# Antibody side chains at the surface of GspG

The target is a bacterial type II secretion system protein GspG C-terminal domain-containing protein.

Target sequence: MRYFLIFLVLFPACSSEPAREAGRTYTRKVLKLPERVKVIDDLRIIRNSLELYRAEHGRYPSSLDELNLRLNYPGEYEYDKNTGKVKSKHYPSL

Starting antibody Fv, with heavy (H:) and light (L:) chains each numbered sequentially: VH: EVKLVESGGDLVKPGGSLKLSCAASGFTISDRWMSWVRQTPDKRLEWVATIRSVKGETYYPDSVKGRFTISRDNAKNTLYLQMSSLKSEDTAMYYCARLNHATYLSLDYWGQGTTVTVSS VL: DIELTQSPSSLTVTAGEKVTMSCKSSQSLYHSKFEMDSLTWYQQKPGQPPKLLIYWASYLASGVPDRFTGSGSGRDFTLTISSVQAEDLAVYYCQNSNEYPSTFGAGTKLELK

A model of the two together, with the target as the first chain:
């Protein structure tokens, strides 16, 4: 709990409070942070699609673009074509 | 740009034969599962054949099994449906379609279709 | 074979209204390996082939407007259009995309007043 709040303070959560310089910076950074639930949804469809692709072709695709997926956050993911591993930039433990 | 163009639809008598073609561009047809789906005059959609990419295994519903054969010519990037022993029930618009990577059996691109009419 | 029952068979609405339509499956479409329901929705406009709209019950295909929402699980699925536009005039089909033989519902026809 405390470590999660410390992280949010470095990238402050969205707030209805008046815009102070630190508050605006915190709010702006949190508003730019991808939603964790939507990242989980994206990772699920990416990982499932990669497994289907591998089962069909005997290899992973050279890029995620070959999957032609509509993602909530298209620029969020790092992909290793040799292992089929994918991670979120902002939520790497998911 | 992905394109699928069907051809070969015609008027045939019951018991006759017909071969449909589907020219693919914008992708390599042998890399993807491909299907034929027909739409009967009452607008019902009916899956009729699938060919897989790797080993080329084929699948058919009981309604056409033994009468229809799906195949492909990789050099021409073309899918085929050979139909024989045609019945009036086979009257439909026939679509060539490509399977979506992200799912098991859903179809992400469809051609414009070619009409087959089976009547005396 | 898995039978899909779509309701209603047709709808007539005014542009801007919310539309909801149902697809009920005779058997669960849940895929245990992928932990998702393999129910697909297509849109077919007059004179056109079907177009992929939604797959895995709730995932929008590329180019599909955000006003479309797929929901439901198991045997009961819903397609919702939050604010109908003139270009949404079409027949909407659901598909069992989970197993062979792949089967389709009879469609729901959407018309505008």
């Amino acid at each position: 709990m405390r470590y999660f709040l410390i992280f949010l303070v470095l990238f402050p959560a969205c707030s209805s409070e008046p815009a102070r310089e630190a508050g605006r910076t915190y709010t702006r950074k949190v508003l730019k942070l991808p939603e964790r639930v939507k990242v989980i949804d994206d990772l699920r469809i990416i990982r499932n699609s990669l497994e289907l692709y591998r089962a069909e072709h005997g290899r992973y695709p050279s890029s995620l673009d070959e999957l032609n997926l509509r993602l909530n956050y298209p620029g969020e993911y790092e992909y290793d074509k040799n292992t089929g591993k994918v991670k979120s930039k902002h939520y790497p433990s998911l | 740009e992905v394109k699928l163009v069907e051809s070969g639809g015609d008027l045939v008598k019951p018991g006759g034969s017909l071969k449909l073609s589907c020219a693919a561009s914008g992708f390599t047809i042998s890399d993807r599962w491909m299907s034929w789906v027909r739409q009967t005059p009452d607008k019902r959609l009916e899956w009729v054949a699938t060919i897989r990419s790797v080993k080329g295994e084929t699948y058919y519903p009981d309604s056409v099994k033994g009468r229809f054969t799906i195949s492909r010519d990789n050099a021409k990037n073309t899918l085929y449906l050979q139909m024989s022993s045609l019945k009036s029930e086979d009257t439909a618009m026939y679509y060539c379609a490509r399977l979506n990577h992200a799912t098991y059996l859903s179809l992400d691109y469809w051609g414009q279709g070619t009409t087959v009419t089976v009547s005396s | 074979d898995i039978e899909l029952t779509q309701s209603p068979s047709s709808l007539t609405v005014t542009a801007g209204e919310k539309v909801t339509m149902s697809c009920k499956s005779s058997q669960s479409l849940y895929h245990s390996k992928f932990e998702m329901d393999s129910l697909t929705w297509y849109q077919q406009k007059p004179g056109q082939p079907p177009k992929l709209l939604i797959y895995w019950a709730s995932y929008l295909a590329s180019g599909v407007p955000d006003r479309f929402t797929g929901s439901g699980s198991g045997r009961d699925f819903t397609l919702t259009i939050s604010s109908v536009q003139a270009e949404d005039l079409a027949v909407y089909y659901c598909q069992n995309s989970n197993e062979y033989p792949s089967t389709f519902g009879a469609g729901t026809k959407l018309e505008l007043k």

None of these antibodies has been made or assayed, so every structure and binding effect is a prediction.

## The light chain and the contact at target E56

What does L:Y55→V/L:A61→K do to the starting design?

Result: The mutant ranks lower. The framework tyrosine rests against target I45, whereas valine only grazes target L69. In CDR-L2, position 61 loses its backbone hydrogen bond to target R70. New contacts elsewhere, including L:M36 against I45, apparently do not compensate, and neither mutation can be blamed alone.

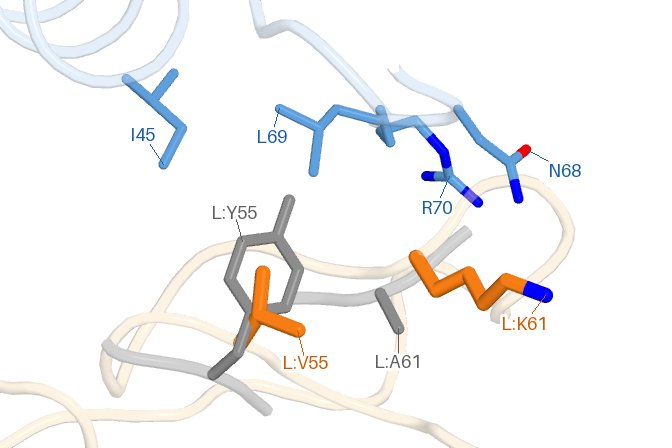
L:Y55→V/L:A61→K is shown with old side chains in gray, new ones in orange, and target I45, N68, L69 and R70 in blue. Each close-up shows one of several predicted models, with close polar atoms joined by dashes; the text goes by what most predictions agree on, which may be fewer bonds.

How about exchanging one aromatic ring for another in CDR-H1, with H:W33→H?

Result: Predicted affinity falls sharply. Tryptophan both lies against target E56 and hydrogen-bonds to it, while the histidine mutant cannot be placed reliably. Histidine can also donate a hydrogen bond, so the reach and breadth of the larger ring probably matter.

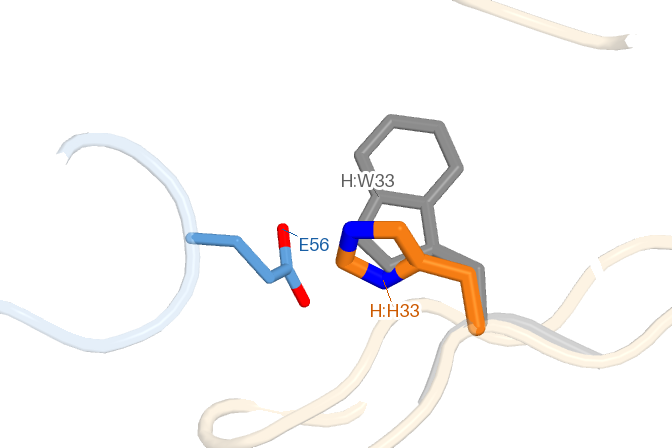
H:W33→H is laid onto the earlier pose beside target E56.

What follows from L:M36→Y/L:S62→T?

Result: By the model, this mutant is less likely to bind. Tyrosine covers target R44 and N48 as methionine does, and threonine, like serine, only brushes the target's N68–R70 loop. The L:E35 backbone gains a hydrogen bond to R44, but L:Y59 loses its bond to the target D41 backbone. The added bulk may nudge the light chain out of position.

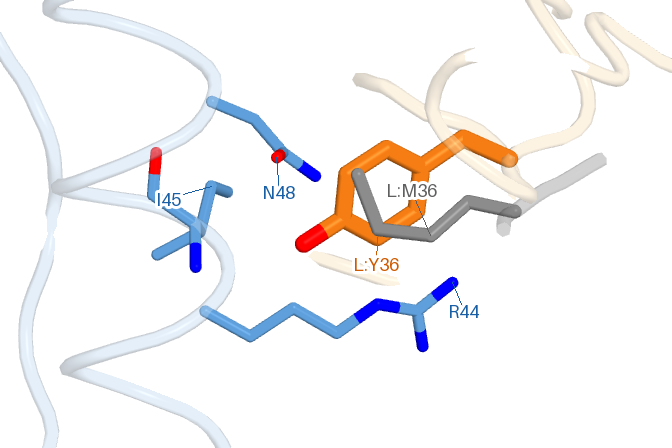
L:M36→Y appears with target R44, I45 and N48.

What if CDR-L2 becomes more polar through L:L60→E/L:A61→Q?

Result: The mutant ranks far lower, so the starting design remains the current lead. There, the leucine lies against target R70 and the alanine backbone hydrogen-bonds to it; the mutant has no dependable binding geometry. Glutamate might seem a natural partner for arginine, but R70 already pairs with L:D66 and may be better served by a nonpolar neighbor. The glutamine could also contribute.

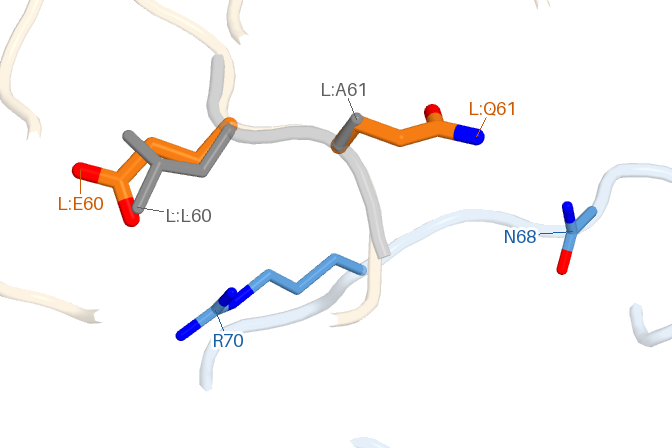
L:L60→E/L:A61→Q is overlaid on the earlier pose near target N68 and R70.

## CDR-H3 beside target Y53

How does the design respond to H:H101→L/H:T103→S?

Result: Predicted affinity rises, and this mutant becomes the current lead. Leucine takes over histidine's contact with target Y53, while position 103 still only skims target L52. Elsewhere, H:R52 settles against target E56 and L:W56 leaves target I45. A nonpolar leucine may suit the Y53 ring better, though its effect cannot be separated from the serine's.

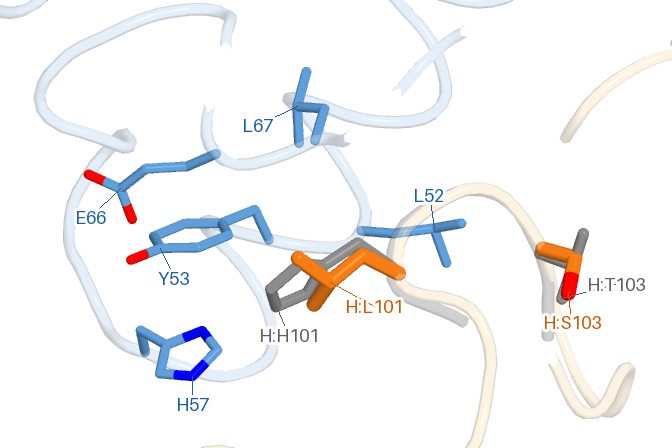
H:H101→L/H:T103→S is shown among target L52, Y53, H57, E66 and L67.

And if histidine returns with a new neighbor, as H:N100→T/H:L101→H?

Result: The model finds binding much less likely. The antibody adopts a different pose, with residue 101 leaving target Y53 for D41, R44 and I45, and the threonine just reaching R44. H:N100 has no consistent target contact, but histidine is compatible with the starting pose, so the asparagine may help shape the loop.

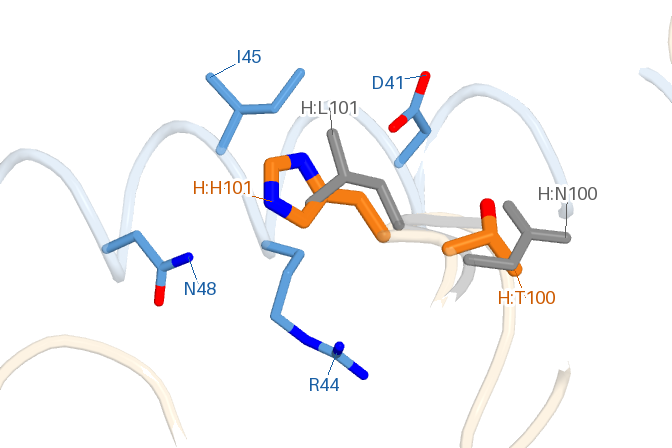
H:N100→T/H:L101→H appears with target D41, R44, I45 and N48, the old binder laid onto the new pose.

## The light chain along the target's helix and loop

What does L:A61→V do by itself?

Result: Predicted affinity holds about level, and the current lead keeps alanine. The hydrogen bond to target R70 comes from the backbone, so valine makes it too. Some contacts elsewhere disappear, including the salt bridge from L:K33 to target E51, without evident net cost.

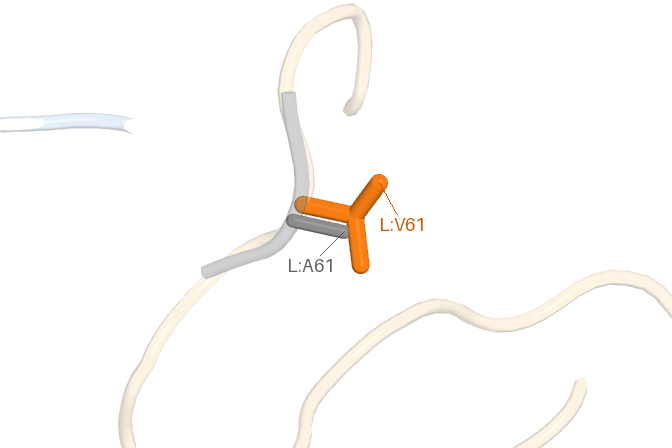
L:A61→V is shown with no target residue close enough to draw.

How does the nearby mutation L:Y59→I fare?

Result: It ranks lower than the current lead. Tyrosine leans on target I45 and hydrogen-bonds to the D41 backbone, while isoleucine makes no lasting contact. Isoleucine is hydrophobic, but it is shorter and has no hydroxyl, which plausibly explains both losses.

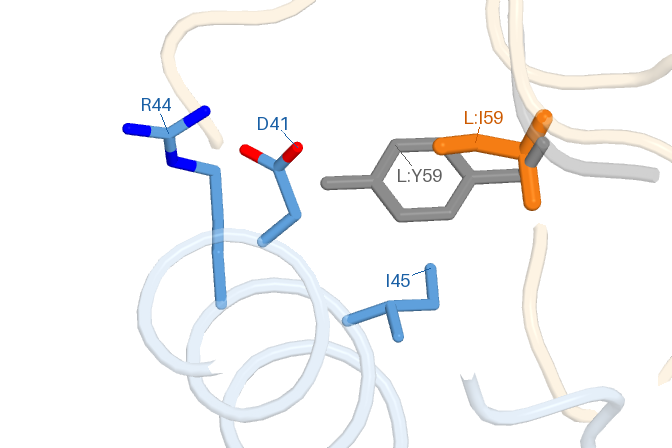
L:Y59→I is drawn with target D41, R44 and I45.

What happens in the framework with L:Y55→L?

Result: There is a large fall in predicted affinity. With the tyrosine that meets target I45 replaced, no trustworthy pose emerges. This single mutation suggests that a branched aliphatic side chain cannot stand in for the ring, consistent with the earlier valine mutant.

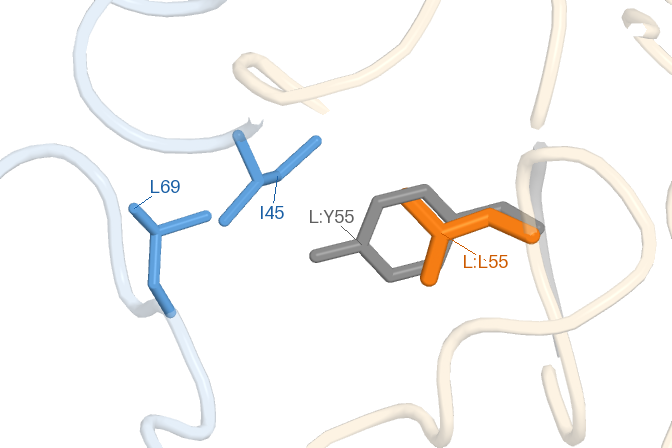
L:Y55→L is laid onto the earlier pose beside target I45 and L69.

In CDR-L1, what comes of L:F34→D?

Result: This mutant is far less likely to bind, by the model. Phenylalanine spreads over target N48, E51 and L52, and its backbone hydrogen-bonds to N48. With aspartate, the antibody's placement becomes uncertain, probably because a broad nonpolar surface gives way to a negative charge near E51.

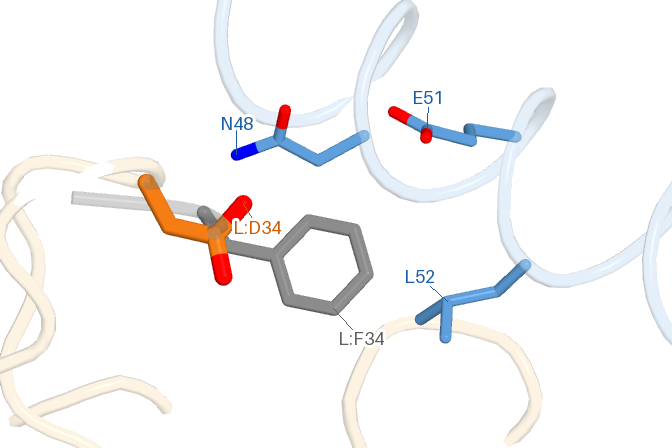
L:F34→D is overlaid on the earlier pose with target N48, E51 and L52.

## The heavy-chain loops and CDR-L2

Where does H:L101→M/L:A61→E land?

Result: It ranks far below the current lead. Methionine keeps the contact with target Y53 and adds L67, and glutamate preserves the backbone bond to target R70. At target E56, a backbone bond from H:S53 appears and the packing of H:R52 is lost. These contacts do not explain so large a drop.

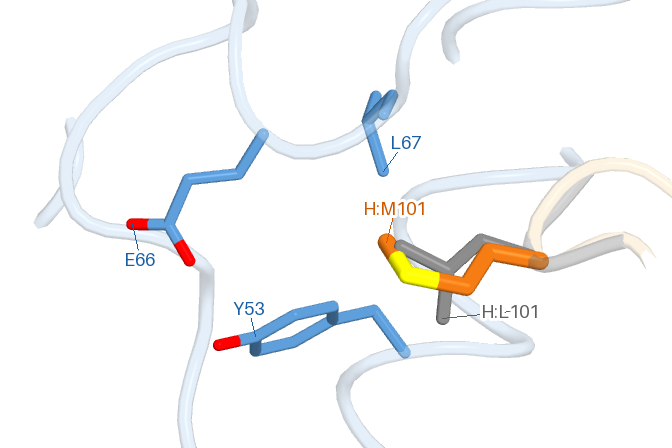
H:L101→M is shown with target Y53, E66 and L67.

What is the effect of H:V54→Y/L:Y59→R?

Result: Predicted affinity falls. H:V54 touches target E56 and bonds to it through the backbone, whereas tyrosine lies against target H57 and hydrogen-bonds there. The arginine still meets target I45, but trades the bond to D41 for a salt bridge to D42 and a bond to the R70 backbone. The pose shifts, taking L:Y55 off I45 and L:M36 off target N48, and those losses may outweigh the new polar contacts.

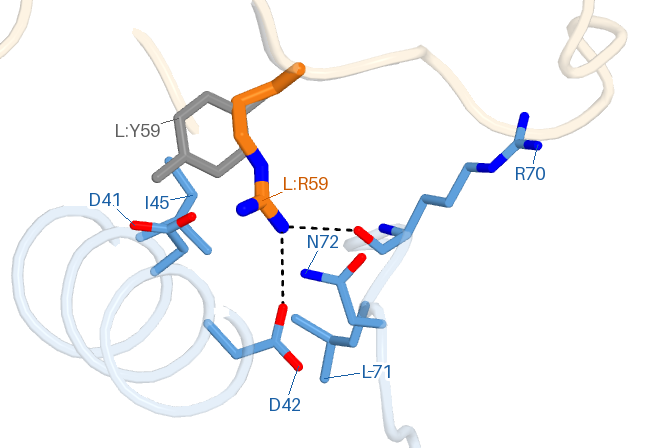
L:Y59→R appears with target D41, D42, I45 and R70, the old binder laid onto the new pose.

What about H:Y109→L, at the base of CDR-H3?

Result: The ranking is essentially unchanged, and the mutation is not kept. Neither side chain engages the target consistently, which may explain the tolerance, although the H:D31 backbone loses its hydrogen bond to target H57.

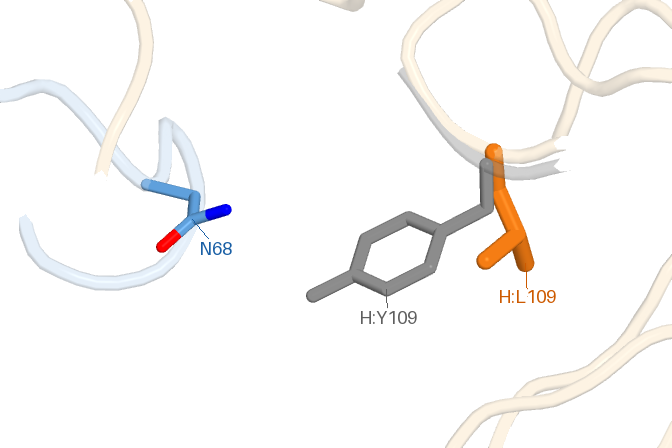
H:Y109→L is drawn with target N68.

On the opposite side of that base, what does H:L99→G do?

Result: The mutant ranks higher and becomes the current lead. Neither leucine nor glycine holds a contact with the target. In CDR-H2, H:S53 gains a backbone hydrogen bond to target E56, while H:R52 stops packing against it. The same exchange occurs in the much lower-ranked H:L101→M/L:A61→E mutant, so it is not a sufficient explanation. Glycine may let CDR-H3 settle more comfortably.

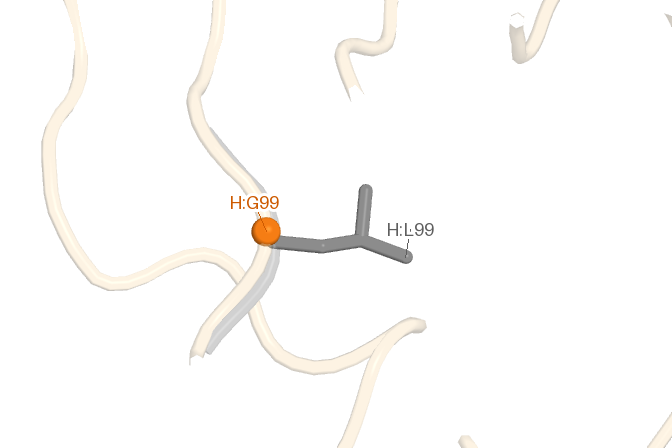
H:L99→G is shown with no target residue within drawing distance.

How do the larger side chains of H:S53→K/H:L101→F fare?

Result: Binding becomes much less likely, by the model. Serine hydrogen-bonds to target E56 through both backbone and side chain; lysine still touches E56 but bonds to target H57 instead. Phenylalanine reaches beyond target Y53 to H57 and L67, while H:D31 and H:V54 lose their contacts with H57. Either the lost E56 bonds or crowding around H57 could be responsible.

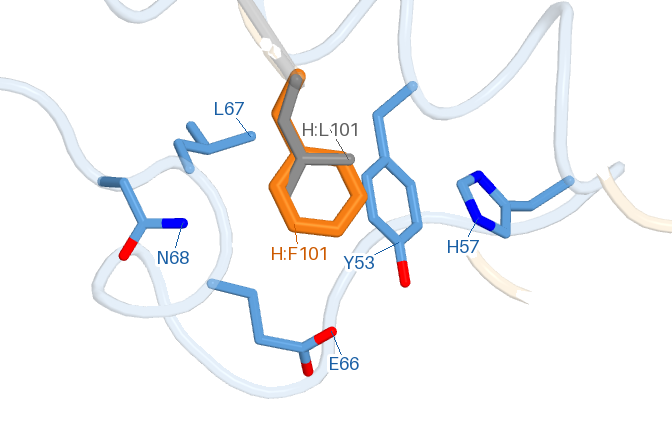
H:L101→F appears with target Y53, H57, E66 and L67, the old binder laid onto the new pose.

What does H:Y104→D do in the middle of CDR-H3?

Result: Predicted affinity falls steeply. Tyrosine covers target L52 and hydrogen-bonds to its backbone, whereas the aspartate mutant finds no convincing pose. A short, charged side chain is probably a poor match for this nonpolar patch.

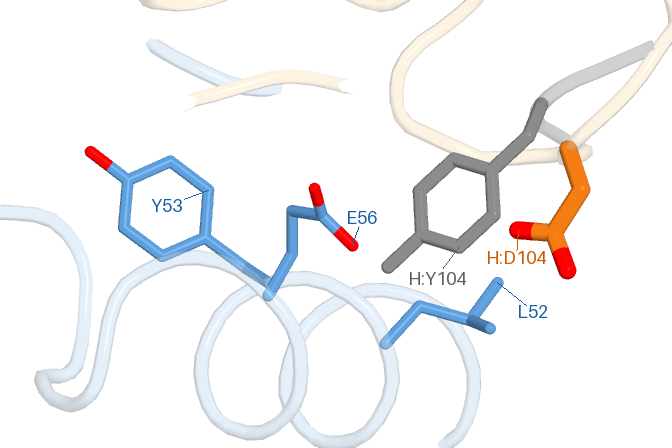
H:Y104→D is laid onto the earlier pose near target L52, Y53 and E56.

## The whole interface

The best design carries H:L99→G/H:H101→L/H:T103→S. It ranks far higher than the start, and its interface is predicted with confidence.

Final sequence: VH: EVKLVESGGDLVKPGGSLKLSCAASGFTISDRWMSWVRQTPDKRLEWVATIRSVKGETYYPDSVKGRFTISRDNAKNTLYLQMSSLKSEDTAMYYCARGNLASYLSLDYWGQGTTVTVSS VL: DIELTQSPSSLTVTAGEKVTMSCKSSQSLYHSKFEMDSLTWYQQKPGQPPKLLIYWASYLASGVPDRFTGSGSGRDFTLTISSVQAEDLAVYYCQNSNEYPSTFGAGTKLELK

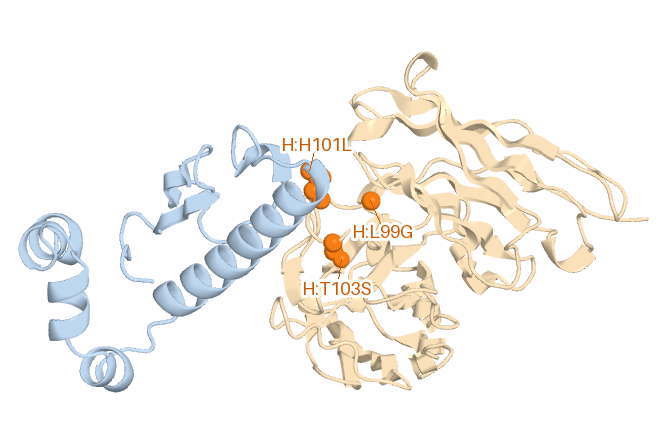
The final complex shows the target in pale blue, the binder in pale orange, and side chains that differ from the start as orange spheres.

What, then, does this target want? Along its helix, the predictions favor aromatic side chains: L:Y55 and L:Y59 against target I45, and L:F34 and H:Y104 around target L52. At target E56, they favor hydrogen-bond donors and a positive charge, supplied by H:W33, H:S53 and H:R52. Target R70 is held by nonpolar L:L60, acidic L:D66 and the backbones of L:A61 and L:V64.

In CDR-H3, the predictions favor glycine at position 99, although it makes no steady target contact. They also favor H:L101 against target Y53 together with H:S103, though that evidence comes only from paired mutations.

They disfavor replacing the contacting aromatics with aliphatic or acidic residues, or shrinking H:W33 to histidine. Nor do they reward extra contacts for their own sake, since mutants that reach new target residues while disturbing established contacts can rank lower.